# Substitutions in a minibinder designed against peptide deformylase

The target was peptide deformylase from Actinomycetes: MRQSSIPGAHGRVRPLTLHGDPLLHTPCAEVTDFGPELARLVEDLFATMYAAQGVGLAANQVGESLRVFVYDCPDDENVRHVGHVINPRLAEKDGVVIRGPEGCLSLPGLEAGTERHDHAVVEGFTMTGDPVTVHGTGFFARCLQHECDHLEGRIYADHLTGWRHRKLMRQVARASWNP

The starting design was a 74-residue minibinder: QELSEEELRERIEFLLDMLLKARRRVEEEIDDPEEREESLSRLLEMEELLKENPKSKEIRREAMKVAQQHIKIA

Predicted starting complex, target first:
């Protein structure tokens, strides 16, 4: 028997911001109003993330230039981590650098081997204004770094160099979603 | 290993869901039929191994690695 809440149950699926939209390359604004509209955004982010079958989602990926992300993501020990962070700061990024597969809902159908630290700590707030600290290892650390990047206006492609970057950018140019 | 039966069941269910997400991604996004079939075959084999060996930590870790090749973060 499973006893867990289902995030996003009352959320609305929103259109995804795709590569090419300036929102993905613009740092997001801090949240200052911890009211019902923030709670609605968090629910919509979960609903959108699940509909798109992702493990994380940042607010600018649904057209909101606010420092908010949600996640429902495993670590390498197959432990499920689910939550949201408001006004996150990547407080720690350390451990071993691992090149692993990474894709993004805003670049549909694409992926690349991307280097990330295997340990990360994010500090921020819940939507009710309580402080939160999120520790991640492995794949979950990758997710945390990925989502924090989005809120700074960066995507995983920005970590690629040389032939990997060129290959990904050729794939972007040819993608059916990028006319 | 200190997992209860309930905890183990929850982890297996979650991992099977991750494998399902990976399969859907492969079916929707890999255009090359040979690459798609190879990826689907690998995912199916991993699903079978996981169901036959739910208590094996090594099998669970391997299943997660295989699923991660196709899972979108954001």
């Amino acid at each position: 028997m499973r006893q867990s809440s289902i995030p996003g149950a009352h959320g609305r699926v929103r259109p995804l911001t795709l590569h090419g939209d300036p929102l993905l390359h613009t740092p997001c604004a801090e949240v200052t109003d911890f009211g019902p509209e923030l709670a609605r955004l968090v629910e919509d982010l979960f609903a959108t993330m699940y509909a798109a079958q992702g493990v994380g989602l940042a607010a600018n990926q649904v057209g909101e230039s606010l420092r908010v992300f949600v996640y429902d993501c495993p670590d390498d020990e197959n432990v499920r981590h689910v939550g949201h962070v408001i006004n996150p700061r990547l407080a720690e990024k350390d451990g071993v650098v691992i090149r692993g597969p990474e894709g993004c809902l805003s670049l549909p159908g694409l992926e690349a081997g991307t280097e990330r630290h295997d340990h990360a700590v994010v500090e921020g707030f819940t939507m009710t204004g309580d402080p939160v600290t999120v520790h991640g290892t492995g794949f979950f650390a990758r997710c945390l770094q990925h989502e924090c990047d989005h809120l700074e206006g960066r995507i995983y492609a920005d970590h690629l160099t040389g032939w990997r970057h060129r290959k990904l950018m050729r794939q972007v140019a040819r993608a059916s979603w990028n006319p | 290993q200190e997992l209860s039966e309930e905890e183990l069941r929850e982890r297996i269910e979650f991992l099977l869901d991750m494998l399902l997400k990976a399969r859907r991604r492969v079916e929707e996004e890999i255009d090359d039929p040979e690459e798609r079939e190879e990826s689907l075959s690998r995912l199916l084999e991993m699903e079978e191994l996981l169901k036959e060996n739910p208590k094996s930590k090594e099998i669970r870790r391997e299943a997660m690695k295989v699923a991660q090749q196709h899972i979108k973060i954001a």

The binder's C-terminal tail lay in a cleft lined by target Val55, Gly56, Gly103, Leu105, Phe139 and His146. Its first and third helices covered the neighbouring surface, including target Gln53, Pro74, Glu77 and Gly109. All structures and effects on binding were computed, and none was measured. Each variant was built on the best design so far and compared with it.

## Glu10→Trp and Ala74→Met

Predicted affinity after Glu10→Trp and Ala74→Met stood far below that of the starting design, and both were discarded. Binder Glu10 had only grazed the target, whereas Ala74 had rested against target Gly56 and Leu57. The variant could not be placed reliably. Methionine may have crowded the cleft, although the tryptophan could also have been responsible.

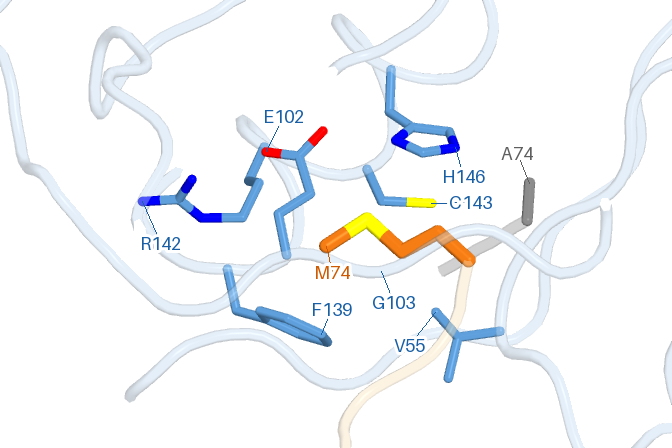
Ala74→Met near target Val55, Gly103 and His146, with the old side chain in gray, the new one in orange and target residues in blue. Dashes in these pictures mark polar contacts in a single prediction; only those that persist from model to model count as bonds in the text.

## Lys72→Gln and Ala74→Gly

Lys72→Gln with Ala74→Gly greatly improved predicted binding, and both were retained. Binder Gln72 kept the lysine's backbone pairing with target Val55, and added contact with Cys104 and a hydrogen bond to the Leu110 backbone. Binder Gly74 formed main-chain hydrogen bonds with target Gly56, Gln61, His146, Glu147 and His150. Losing the methyl group probably let the terminus settle among these polar groups, but neither substitution was tested alone.

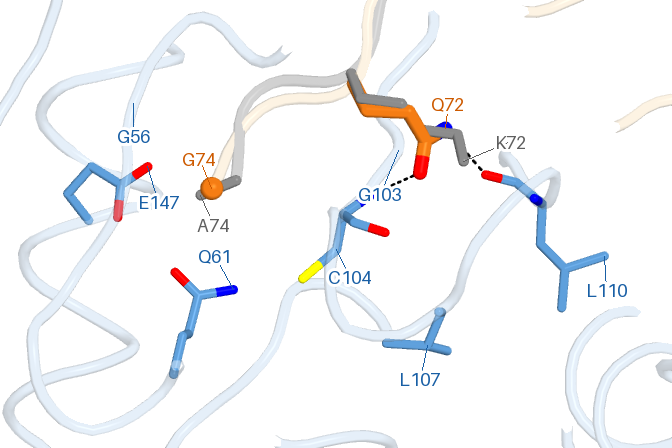
Lys72→Gln and Ala74→Gly with target Gly56, Gln61, Leu110 and Glu147.

## Leu15→Arg, Met18→Glu and Gln68→Asn

With Leu15→Arg, Met18→Glu and Gln68→Asn, the target was expected to be held far more weakly, so none was kept. Binder Leu15 had touched target Asn78, Met18 had covered Pro74, and Gln68 had hydrogen-bonded to Asp76 beside Phe139. No dependable complex emerged, possibly because charges had replaced nonpolar contacts.

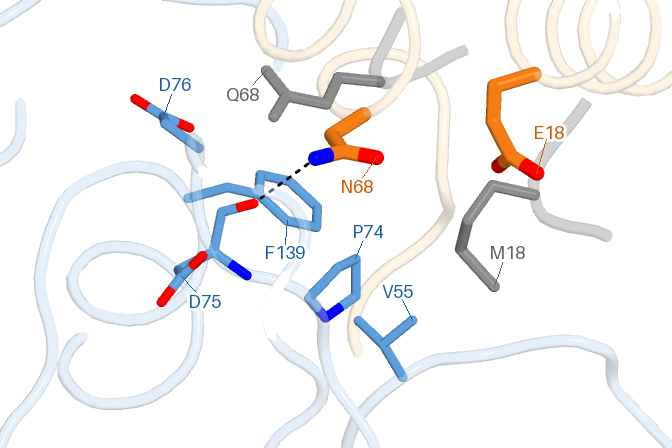
Gln68→Asn and Met18→Glu with target Pro74, Asp76 and Phe139.

## Lys57→Arg

Modelled affinity after Lys57→Arg stood above that of the best design so far, and the arginine was carried forward. Binder Lys57 had paired with target Glu77 in the starting design but no longer made a steady contact. Arginine restored the salt bridge, plausibly because its longer side chain and broad guanidinium group reached the carboxylate more easily.

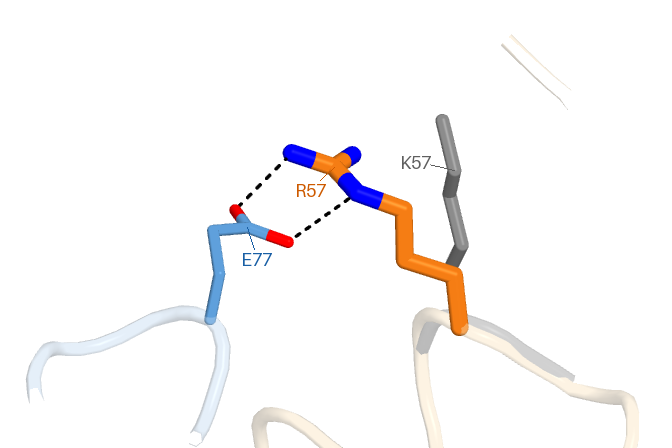
Lys57→Arg with target Glu77.

## Ile73→His and Gly74→Gln

Ile73→His with Gly74→Gln sharply weakened predicted binding, and the pair was dropped. Binder Ile73 had occupied a pocket formed by target Val55, Phe139, Arg142, Cys143 and His146, next to the hydrogen-bonded Gly74. The variant's position on the target was uncertain, and the two effects could not be separated.

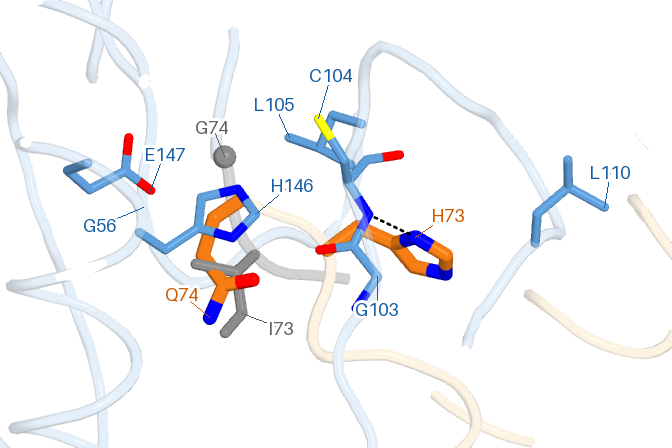
Gly74→Gln and Ile73→His with target Gly56, Leu105, His146 and Glu147.

## Gly74→Phe

With Gly74→Phe, the target was expected to be held far more loosely, and glycine stayed. This substitution alone left no convincing binding mode. The binder's terminal main chain had been surrounded by hydrogen-bonding partners, including target Gly56, Leu105 and Glu147, which probably left no room for a ring.

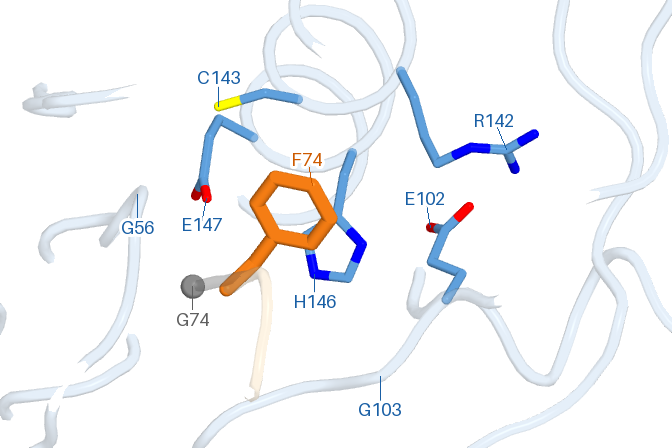
Gly74→Phe with target Gly56, His146 and Glu147.

## Leu15→Met and Gln69→Met

Computed affinity after Leu15→Met and Gln69→Met stood about level with that of the best design so far, and neither was adopted. Binder Met15 met target Asn78 as leucine had, while Met69 only brushed the Pro101 that glutamine had rested on. Methionine apparently offered little at either position.

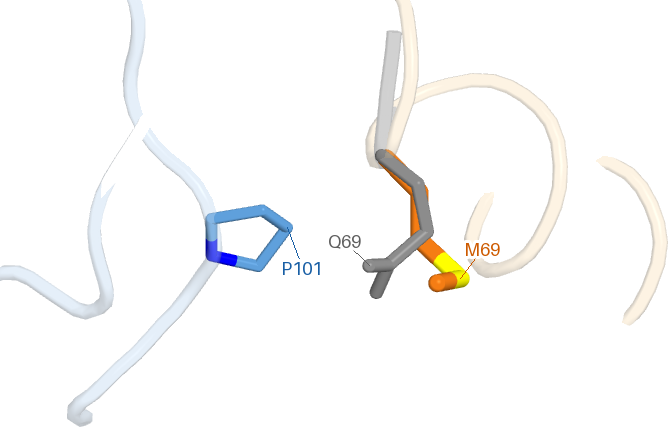
Gln69→Met with target Pro101.

## Arg25→Phe and Ile71→Val

Arg25→Phe with Ile71→Val had little effect on predicted binding and was not pursued. Binder Phe25 exchanged arginine's hydrogen bonds to the target Ala52 and Gln53 backbone for contact with Gly109. The shorter Val71 scarcely reached target Val55 and Phe139. Elsewhere, binder Gln72 gained a hydrogen bond while Glu29 and Gln68 lost theirs, so the changes may have cancelled.

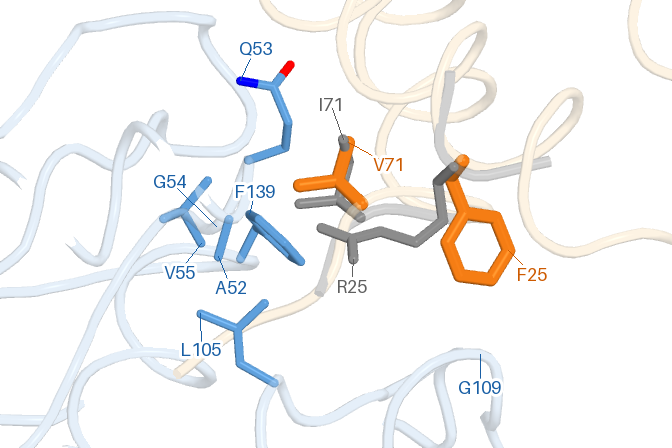
Arg25→Phe and Ile71→Val with target Ala52, Val55, Gly109 and Phe139.

## Arg25→Gln and Gln68→Asn

With Arg25→Gln and Gln68→Asn, the target was expected to be held about equally tightly, and both were set aside. Binder Gln25 still bonded to target Ala52 but not Gln53, and Asn68 touched Phe139 without reaching Asp76. Binder Glu29 also lost its bond to target Gly109. These hydrogen bonds therefore seemed dispensable.

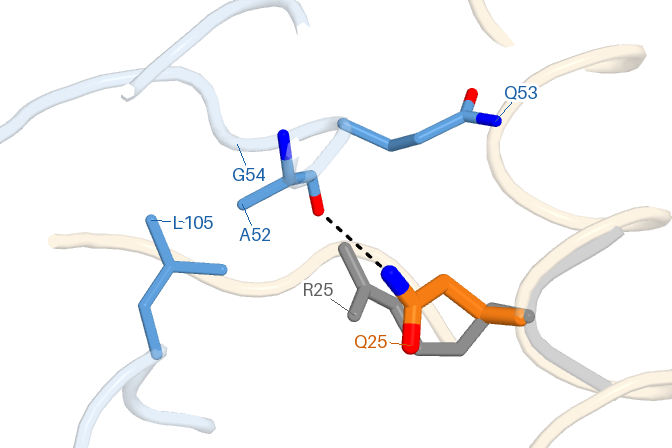
Arg25→Gln with target Ala52 and Gln53.

## Glu29→Phe and Ile73→Leu

Predicted affinity after Glu29→Phe and Ile73→Leu exceeded that of the best design so far, and both were kept. Binder Phe29 gave up glutamate's hydrogen bond but still lay against target Pro108 and Gly109, a surface that plausibly suited a flat nonpolar ring. Binder Leu73 preserved the backbone pairing and touched target Glu102 instead of Val55. Binder Gln72 also bonded to the target Gly109 backbone. The gain could not be assigned to either substitution.

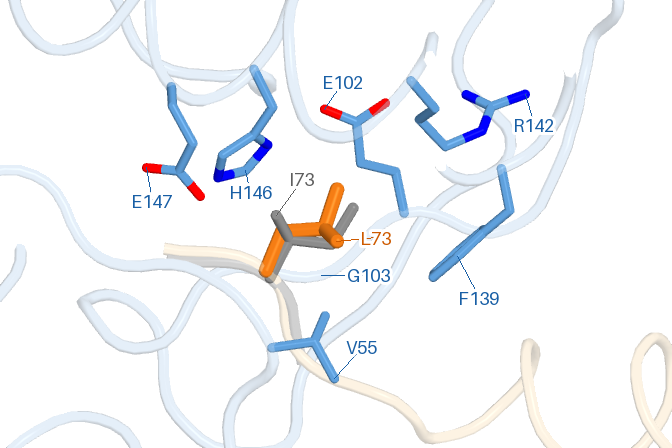
Ile73→Leu with target Val55, Glu102, Phe139 and His146.

## Arg24→Gln, Arg61→Ile and Gly74→Gln

Together, Arg24→Gln, Arg61→Ile and Gly74→Gln greatly weakened modelled binding, and all were rejected. Binder Arg24 had hydrogen-bonded to target Gln53, and Arg61 had formed a salt bridge with Glu77. No trustworthy placement was found, as with every enlargement of binder residue 74, though losing the arginines may have contributed.

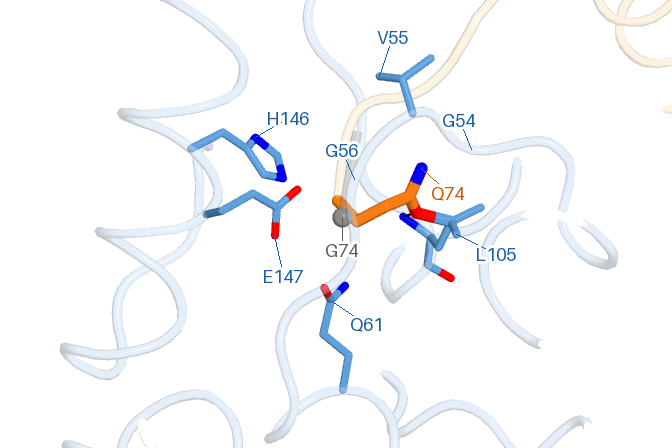
Gly74→Gln with target Gly56, Gln61, His146 and Glu147.

## Phe14→Leu and Leu73→Phe

With Phe14→Leu and Leu73→Phe, the predicted hold on the target was about as tight as before, and neither was retained. Binder Leu14 stayed on target Pro74, Val79 and Arg80, trading Cys73 for Asn78. Binder Phe73 kept leucine's contacts and added target Val55, suggesting that this pocket had room for a ring. Binder Arg24 lost its hydrogen bond to target Gln53.

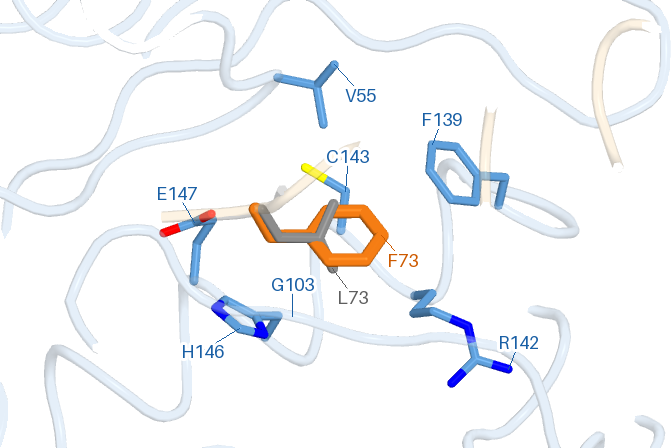
Leu73→Phe with target Val55, Phe139, Arg142 and His146.

## Leu15→Tyr, Ile71→Val and Gln72→Arg

Computed affinity after Leu15→Tyr, Ile71→Val and Gln72→Arg fell far below that of the best design so far, and none was carried forward. The binder had no well-defined position. Val71 had been tolerated earlier, so suspicion fell on the bulkier Tyr15 beside target Asn78, or on Arg72, which replaced a glutamine bonded to the target Gly109 and Leu110 backbone.

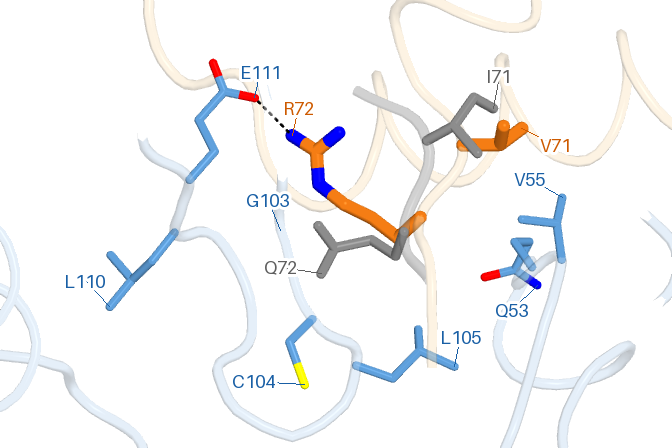
Gln72→Arg and Ile71→Val with target Val55, Leu105 and Leu110.

## Arg25→Tyr, Gln69→Pro and Leu73→His

Arg25→Tyr, Gln69→Pro and Leu73→His together improved predicted binding, and all were adopted. Binder Tyr25 gave up arginine's bond to target Ala52, instead lying against Gly109 and hydrogen-bonding to its backbone. Binder Pro69 remained on target Pro101 and may have stiffened the tail. Binder His73 occupied the pocket, touching target Val55 rather than Glu102, which suggested that Gln74 had caused the earlier loss when paired with this histidine. Elsewhere, binder Met64 reached target Phe139, and Gln72 lost its bond to Leu110. Individual contributions were not resolved.

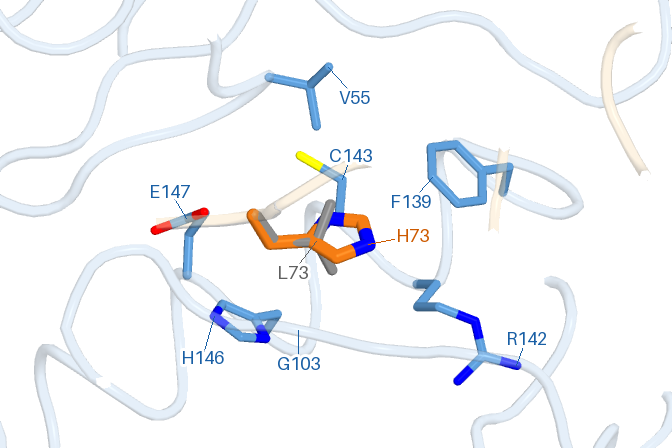
Leu73→His with target Val55, Phe139, Arg142 and His146.

## Met64→His and His73→Leu

With Met64→His and His73→Leu, the target was expected to be held about as firmly, and the design was left unchanged. Binder His64 kept methionine's contacts with target Pro74 and Phe139 and added a hydrogen bond to Asn78. Binder Leu73 again traded target Val55 for Glu102. Unless the effects offset each other, histidine at 73 was not essential to the preceding gain.

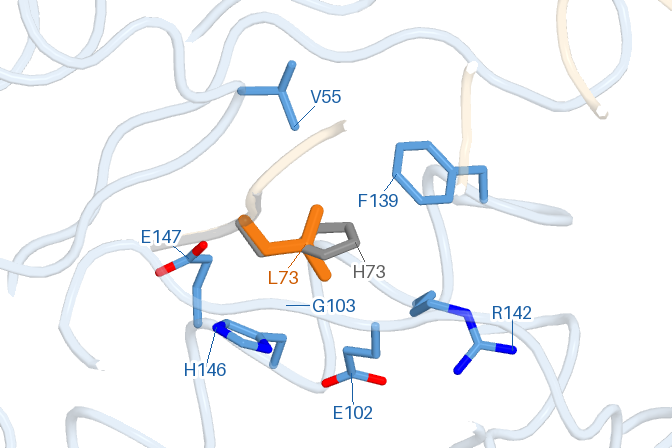
His73→Leu with target Val55, Glu102, Phe139 and His146.

## Phe14→Tyr

Predicted affinity after Phe14→Tyr stood roughly level with that of the best design so far, and phenylalanine remained. Binder Tyr14 added hydrogen bonds to target Asp72 and the Cys73 backbone and lost contact with Val79. The new bonds may only have repaid the cost of taking the hydroxyl out of water.

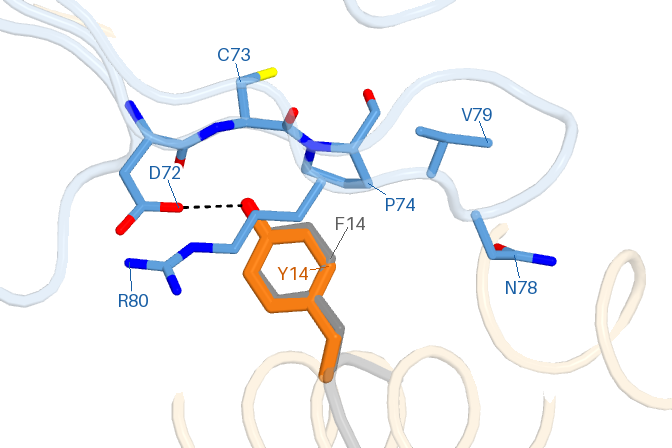
Phe14→Tyr with target Asp72, Cys73, Pro74 and Arg80.

## The resulting design and the target's preferences

The best design overall had this sequence: QELSEEELRERIEFLLDMLLKARRYVEEFIDDPEEREESLSRLLEMEELLKENPKSREIRREAMKVAQPHIQHG

It carried Arg25→Tyr, Glu29→Phe, Lys57→Arg, Gln69→Pro, Lys72→Gln, Ile73→His and Ala74→Gly. Its interface was modelled with confidence, and its predicted binding was far better than that of the starting design.

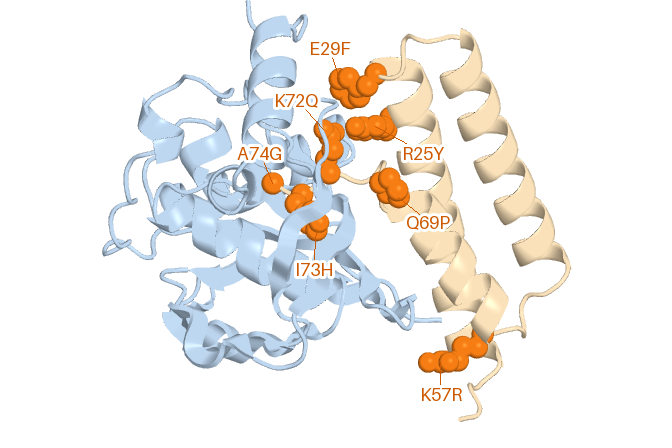
The whole final complex, with the target in pale blue, the binder in pale orange and side chains that differ from the start as orange spheres.

The predictions favored a binder tail anchored through its main chain to target Val55, Gly56, Gly103 and Leu105. They favored glycine at binder position 74 and glutamine at 72, whose neutral amide could bond to the target's backbone. Position 73 accepted aliphatic or ring side chains against target Phe139 and His146.

Outside the cleft, the predictions favored arginine at binder position 57, joining Arg61 at target Glu77. Aromatic residues at 25 and 29, against target Pro108 and Gly109, and proline at 69 were favored only as parts of combinations. Extra hydrogen bonds from binder positions 14 and 64 brought no evident gain. The clearest thing to avoid was a large side chain at binder position 74. Less certainly, the predictions disfavored charges at 15 and 18, tyrosine at 15 and arginine at 72.